Editing a minibinder against bacterial dihydrofolate reductase

The starting design was an 81-residue helical minibinder that lay against its target, a bacterial dihydrofolate reductase, using its N-terminal loop, first helix and third helix. Every structure and binding outcome here was computed, and none was measured.

Target sequence: MRKISVIAAMSKNNVIGIDNTLPWHISDDLKRFKKLTINHPIIMGRKTFDSIGKPLKDRQNIVISRNRDLTINGVTIVNSLEEAINITSDQPNIFIIGGEQIYEMAMPIATHLYLTEVSLFIDGDAFFPKYRKDEWVVAESVPGKTVDNIDYCFVDLIKKTTRL

Starting binder: QRRPLSVPYRDEARVLRRARERFARVMREPGTGDPEYIARVIDEIAAEIARAFAGAGPDAPDHTERVIYHFLAYVHMFLNF

Predicted starting complex, target first:
């Protein structure tokens, strides 16, 4: 069964960004992100790609842009999420990595959520979409704490099949 | 109580975004494998961050330190991931 995975980190008030930057630095989250995504396609919006600043190694980097003339070395440009999913149809695992609009489009088709819930309240300008938690089963929940005492939790969720 | 280094204020985000964009742009140019050149670029951007907060009154050092912390975390990610 193909996995369409959403991976995201968010505050208690669902903030995922401030002015196209990540509002925290959590080294364990970066390590988890790499471990989960390495050797799989990653799908993102143009603003998320610009925030990262380069294609990430050992992963097919797919950027959704409505600009048909856009070319970026090391990046596959597509015009829609549907196109991204179609060109990766032979891949058993794909990861949607943001931002806000791309997450919103992905939630109806996502099979897995890999979330990092950061115990902070942040005044930000980009948000993870609301979703029906009763449509998801928590497969794993791993609490953590940063060296400067910020609590967080890695939460893995799987879409309930009986809801289809 | 002071905000942890790892959690920026909203108004710091613009300065951080510009610093990250400048670093990424320089690193995409050919011939940027020289560690001493990379170190010089980092130092120049850190100085630019400090200048961005020079008029921020008594909180300027706190803003500067926090943004440099996040900029250096980004550089580490960029060079190693």

The binder's N-terminal loop reached target P23, H25 and an acidic patch at D123 and D125. Helix 1 ran past target I18, D19 and S51, while helix 3 covered target W24, H25 and I52 to K54. Each candidate was made from, and compared with, the best design so far, called the incumbent. Edits always name binder residues.

The first candidate was V7F+F78W. Loop residue V7 had rested on target L120, and F78, in helix 3, on target G53 and K54. This binder was predicted to bind less avidly than the incumbent. It had no reliable pose, though either larger ring may have crowded its site.

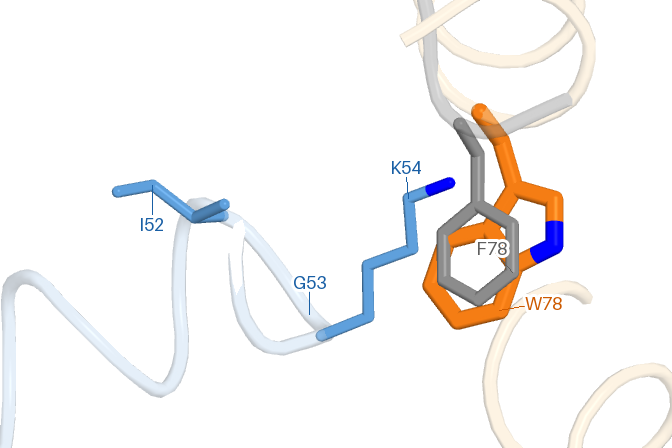
F78W beside target I52, G53 and K54, with the old side chain gray, the new one orange and target residues blue. The close-ups each come from a single predicted structure, whose polar contacts are dashed; some don't hold up in repeat predictions, and the text doesn't count them.

In R10G+A73L, loop residue R10 had formed salt bridges with target D123 and D125, and A73, in helix 3, had touched target H25. Predicted affinity decreased, and the placement became uncertain. Glycine cannot pair with acids, and leucine may have been too large, but the effects could not be separated.

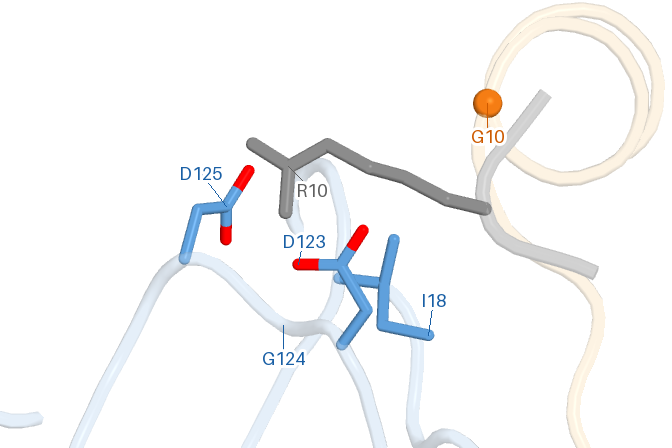
R10G, laid onto the earlier design's pose, with target I18, D123, G124 and D125.

F81N changed the C-terminal residue, whose ring had leaned on target K34. The predicted binding verdict was unfavorable. No dependable pose emerged; losing nonpolar contact with the lysine was one possible cause in this design.

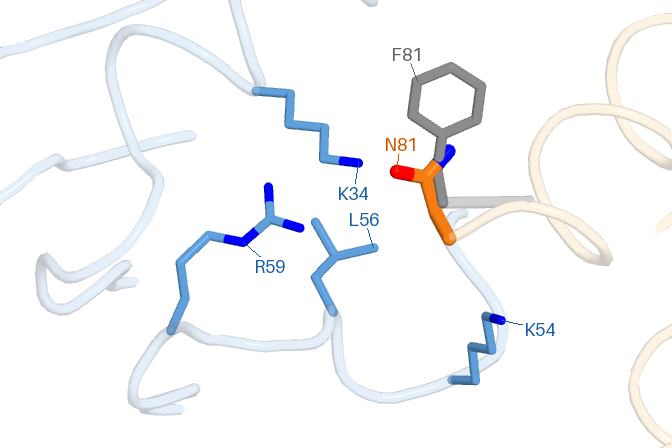
F81N with target K34, K54, L56 and R59.

M77F replaced a helix 3 methionine that only grazed target I52. The resulting binder was expected to bind more avidly, and it became the incumbent. F77 packed against target I52 and L56, suggesting that a broad, rigid ring filled this hydrophobic patch better than a flexible chain.

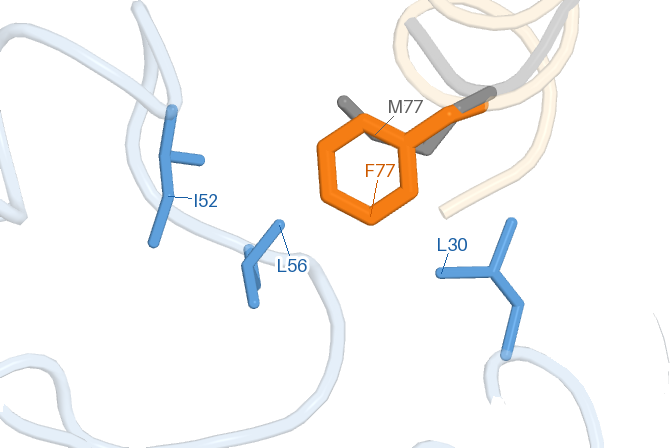
M77F with target L30, I52 and L56.

R17K+F78H altered the helix 1 arginine paired with target D19 and the ring lying on target G53 and K54. Predicted affinity fell sharply, with no trustworthy pose. Lysine kept the charge but offered fewer hydrogen bonds, and histidine was more polar than phenylalanine; either could have mattered.

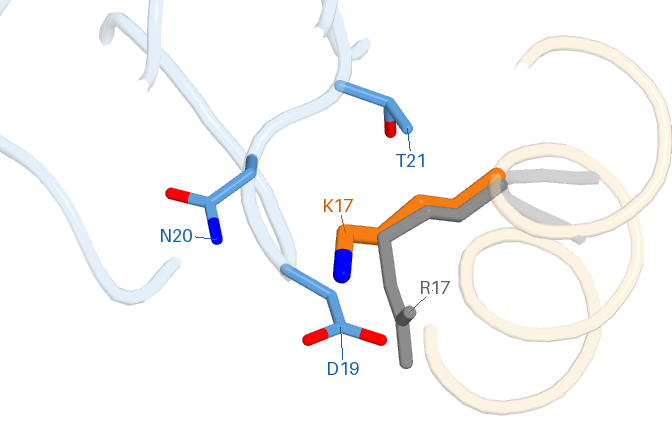
R17K with target D19, N20 and T21.

P8I replaced a loop proline that sat against target P23. Modelled binding improved greatly, and the edit was carried forward. I8 kept the packing and added a backbone hydrogen bond to P23, probably because isoleucine has the amide hydrogen that proline lacks. Binder V7 also reached target I150, and binder R20 gained a hydrogen bond to target T21.

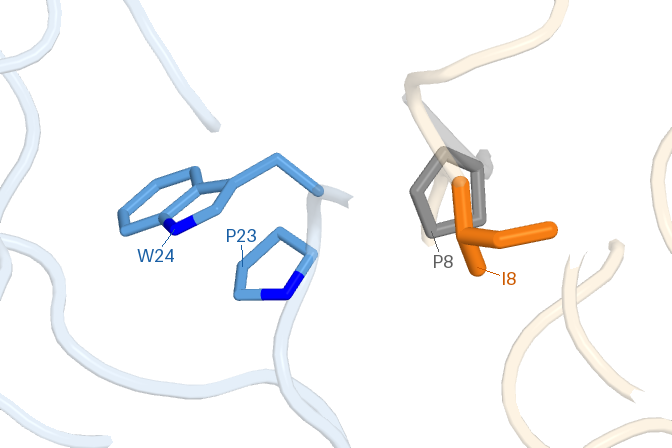
P8I with target P23 and W24.

H70F changed a helix 3 histidine nestled against target W24 and H25. This candidate was predicted to bind far less avidly. F70 kept W24 but lost H25. The larger, nonpolar ring may have fitted poorly, although the contacts did not explain so large a drop.

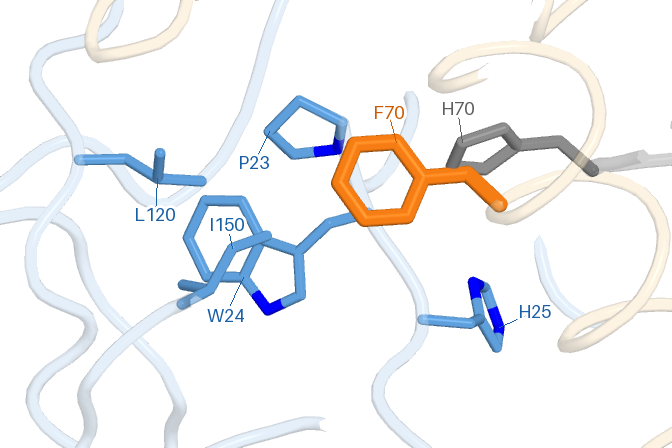
H70F with target P23, W24, H25, L120 and I150.

In A73S+F77Y, A73 had touched target H25, and F77 now lay on target L30, I52 and L56. Computed affinity decreased. S73 still met H25, but Y77 packed on H25 and L30, leaving I52 and L56. Its hydroxyl may have been unwelcome in that oily patch, though the serine could have contributed.

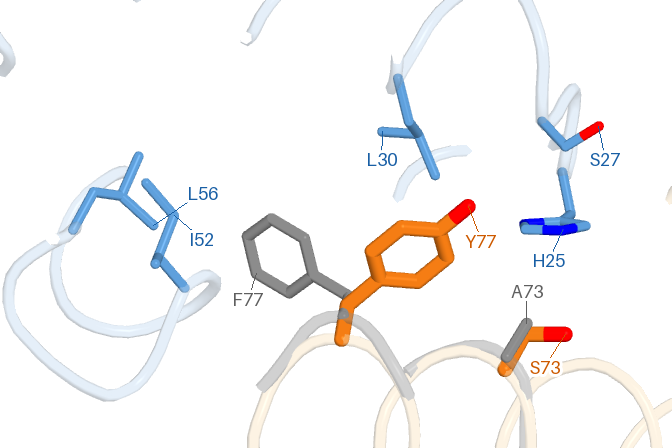
F77Y and A73S with target H25, S27, L30, I52 and L56.

I8W+R17H changed the residue holding target P23 and the arginine bridging to target D19. The predicted verdict was much worse, and the binder could not be placed with confidence. Tryptophan's bulk and the loss of a dependable positive charge were both plausible causes.

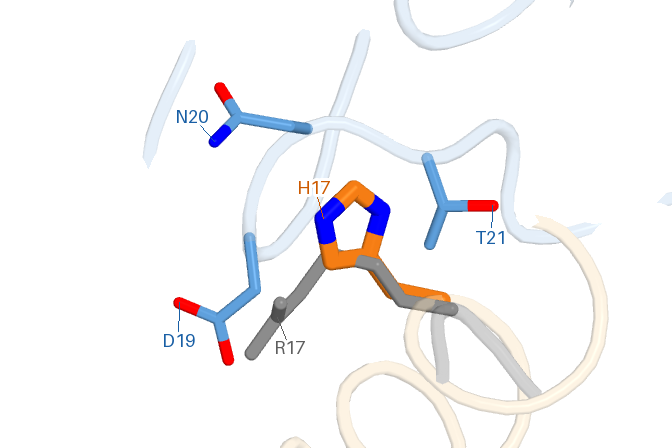
R17H with target D19, N20 and T21.

S6G removed a loop hydroxyl that hydrogen-bonded to target D148. The binder was expected to bind about as avidly as the incumbent, which stayed in place. G6 retained the backbone bonds to target H25 and D148, so the main chain apparently did the useful work here.

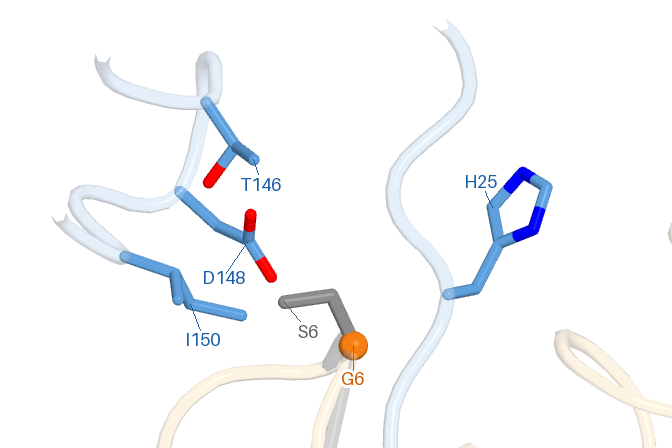
S6G with target H25, T146, D148 and I150.

R17V+Y69F edited the partner of target D19 and a helix 3 tyrosine resting on target H25. Predicted affinity went down. F69 kept its contact, while V17 touched target T21 and binder R20 lost its hold on target S51. Binder R14 took over the salt bridge to D19, perhaps compensating in part.

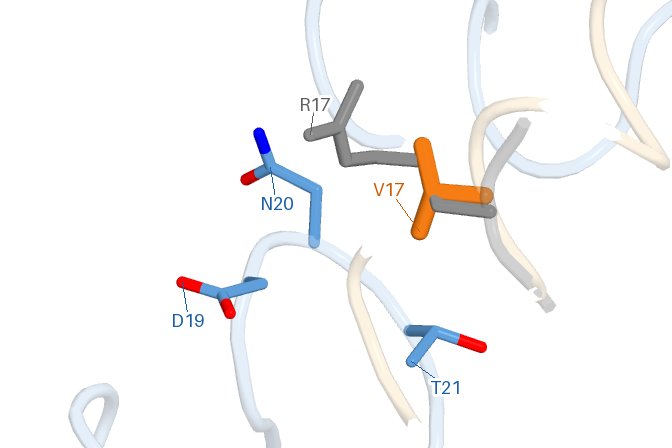
R17V with target D19, N20 and T21.

In R10D+N80K, R10 had engaged target I18 and D123 to D125, whereas N80, at the end of helix 3, merely brushed target K57. Modelled binding worsened. D10 kept only I18, and K80 remained marginal. Placing an acid beside two target acids was the likelier cause, though it was not tested alone.

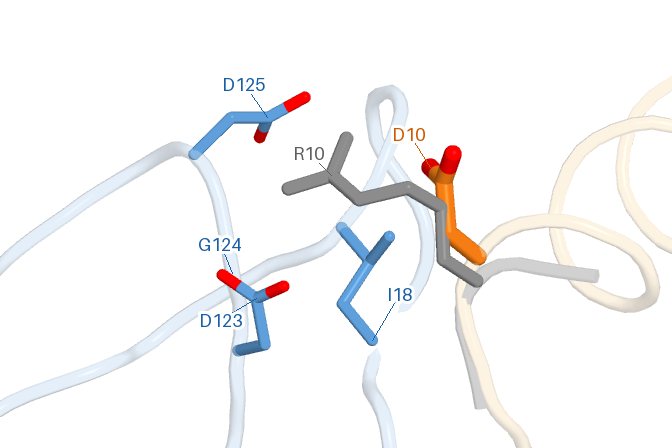
R10D with target I18, D123, G124 and D125.

F78L replaced the ring covering target G53 and K54. This binder was predicted to bind less avidly. L78 preserved the packing and backbone bond to K54 but lost G53. A glycine leaves the backbone exposed, and a flat ring probably covered it better than a branched chain.

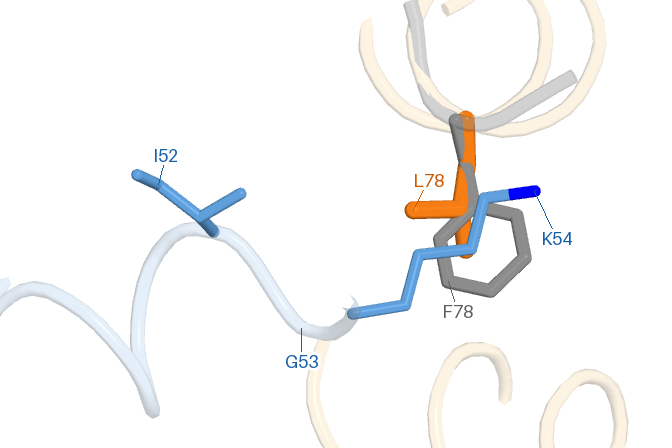
F78L with target I52, G53 and K54.

R17N+F78Q put amides in place of the salt bridge to target D19 and the ring on target G53 and K54. Computed affinity dropped steeply. N17 scarcely reached the target, and Q78 traded its packing for a hydrogen bond to the backbone of target I52. That bond seemed a poor return for losing both charge pairing and nonpolar cover.

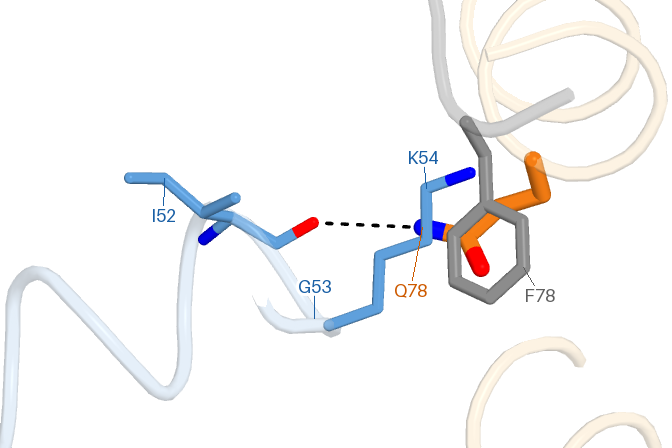
F78Q with target I52, G53 and K54.

R17Y+F77V changed the same arginine at target D19 and the ring on target L30, I52 and L56. The predicted verdict was far worse. Y17 lay on target N20 with no salt bridge, and V77, presumably too short, made no lasting contact. Either loss could have dominated.

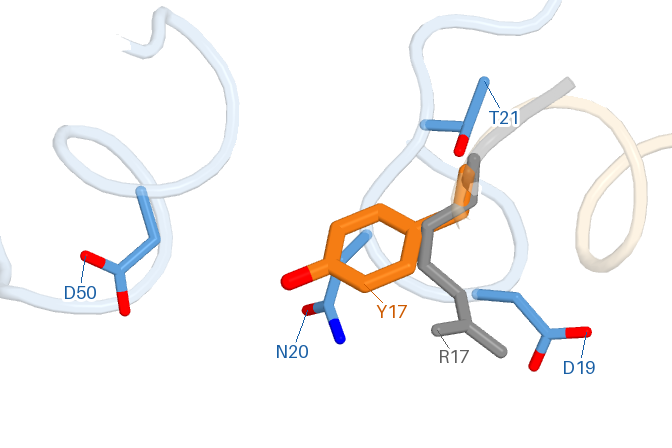
R17Y with target D19, N20, T21 and D50.

In R28N+F81N, helix 1 residue R28 had hydrogen-bonded to the backbone of target G53, while F81 now packed on target L30 and K34 and made a backbone bond to target K57. The pair was expected to bind more avidly and became the incumbent. N28 kept the G53 bond. N81 kept the K57 bond and added others to target K54 and R59, and binder N80 bonded to target K34, although F77 lost target I52. Polar contacts may have suited this basic edge, as may shedding an arginine. Since F81N alone had lowered predicted binding earlier, the gain seemed to depend on R28N or on the edits adopted in between.

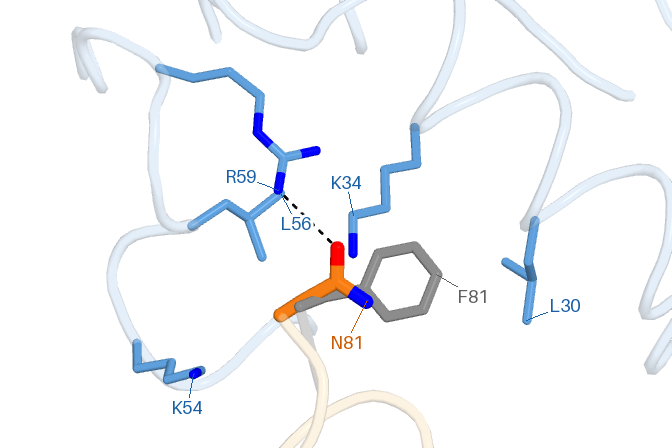
F81N with target L30, K34, K54, L56 and R59.

F77Q replaced the ring that still rested on target L56. Predicted affinity decreased greatly. Q77 instead hydrogen-bonded to target H25 and touched V147, while binder N80 and N81 lost their bonds to target K34 and K54. The ring had probably steadied this whole end of helix 3.

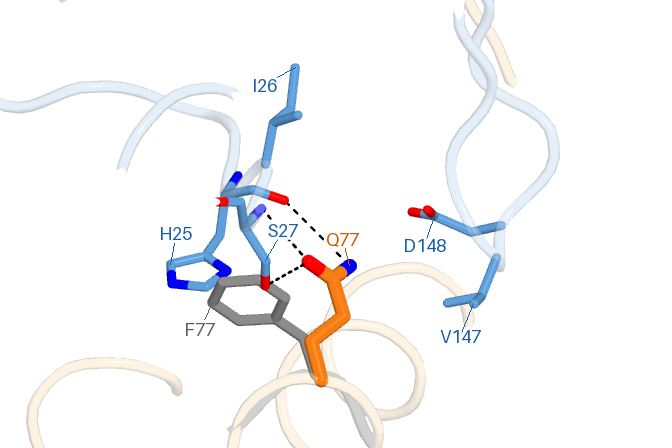
F77Q, with the old binder laid onto the new pose, beside target H25, I26, S27, V147 and D148.

H70S+Y74S shortened two helix 3 residues: H70 had packed on target W24 and H25, and Y74 had hydrogen-bonded to the backbone of target I52. Modelled binding worsened. Neither serine held a stable contact, probably for lack of reach, and binder R20 lost its bonds to target N20 and T21.

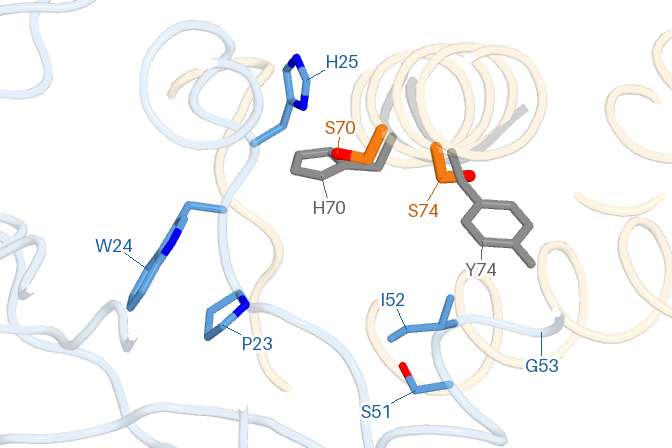
H70S and Y74S with target P23, W24, H25, S51, I52 and G53.

The best design overall therefore carried P8I+R28N+M77F+F81N. It had a confidently modelled interface and was predicted to bind far more strongly than the start.

Final binder: QRRPLSVIYRDEARVLRRARERFARVMNEPGTGDPEYIARVIDEIAAEIARAFAGAGPDAPDHTERVIYHFLAYVHFFLNN

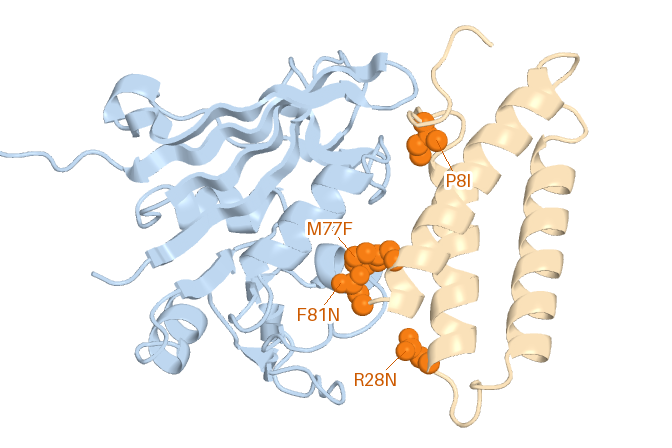
The final complex, with the target pale blue, the binder pale orange and side chains that differ from the start as orange spheres.

For this target, the predictions favor a binder loop that offers backbone hydrogen bonds, with isoleucine rather than proline at position 8 against target P23; the side chain at 6 matters little. They favor phenylalanine at binder 77 on the hydrophobic patch around target L56, phenylalanine at 78 beside target G53 and K54, and histidine at 70 against target W24 and H25. Arginines at binder 10 and 17 appear to suit target D123, D125 and D19, although both were only ever changed alongside other residues. Asparagines at 28 and 81 are favored as a pair, once I8 and F77 are present. The predictions argue against polar or short side chains at 77, phenylalanine at 70, leucine or polar replacements at 78, and giving up the charge pairs with the target's acids.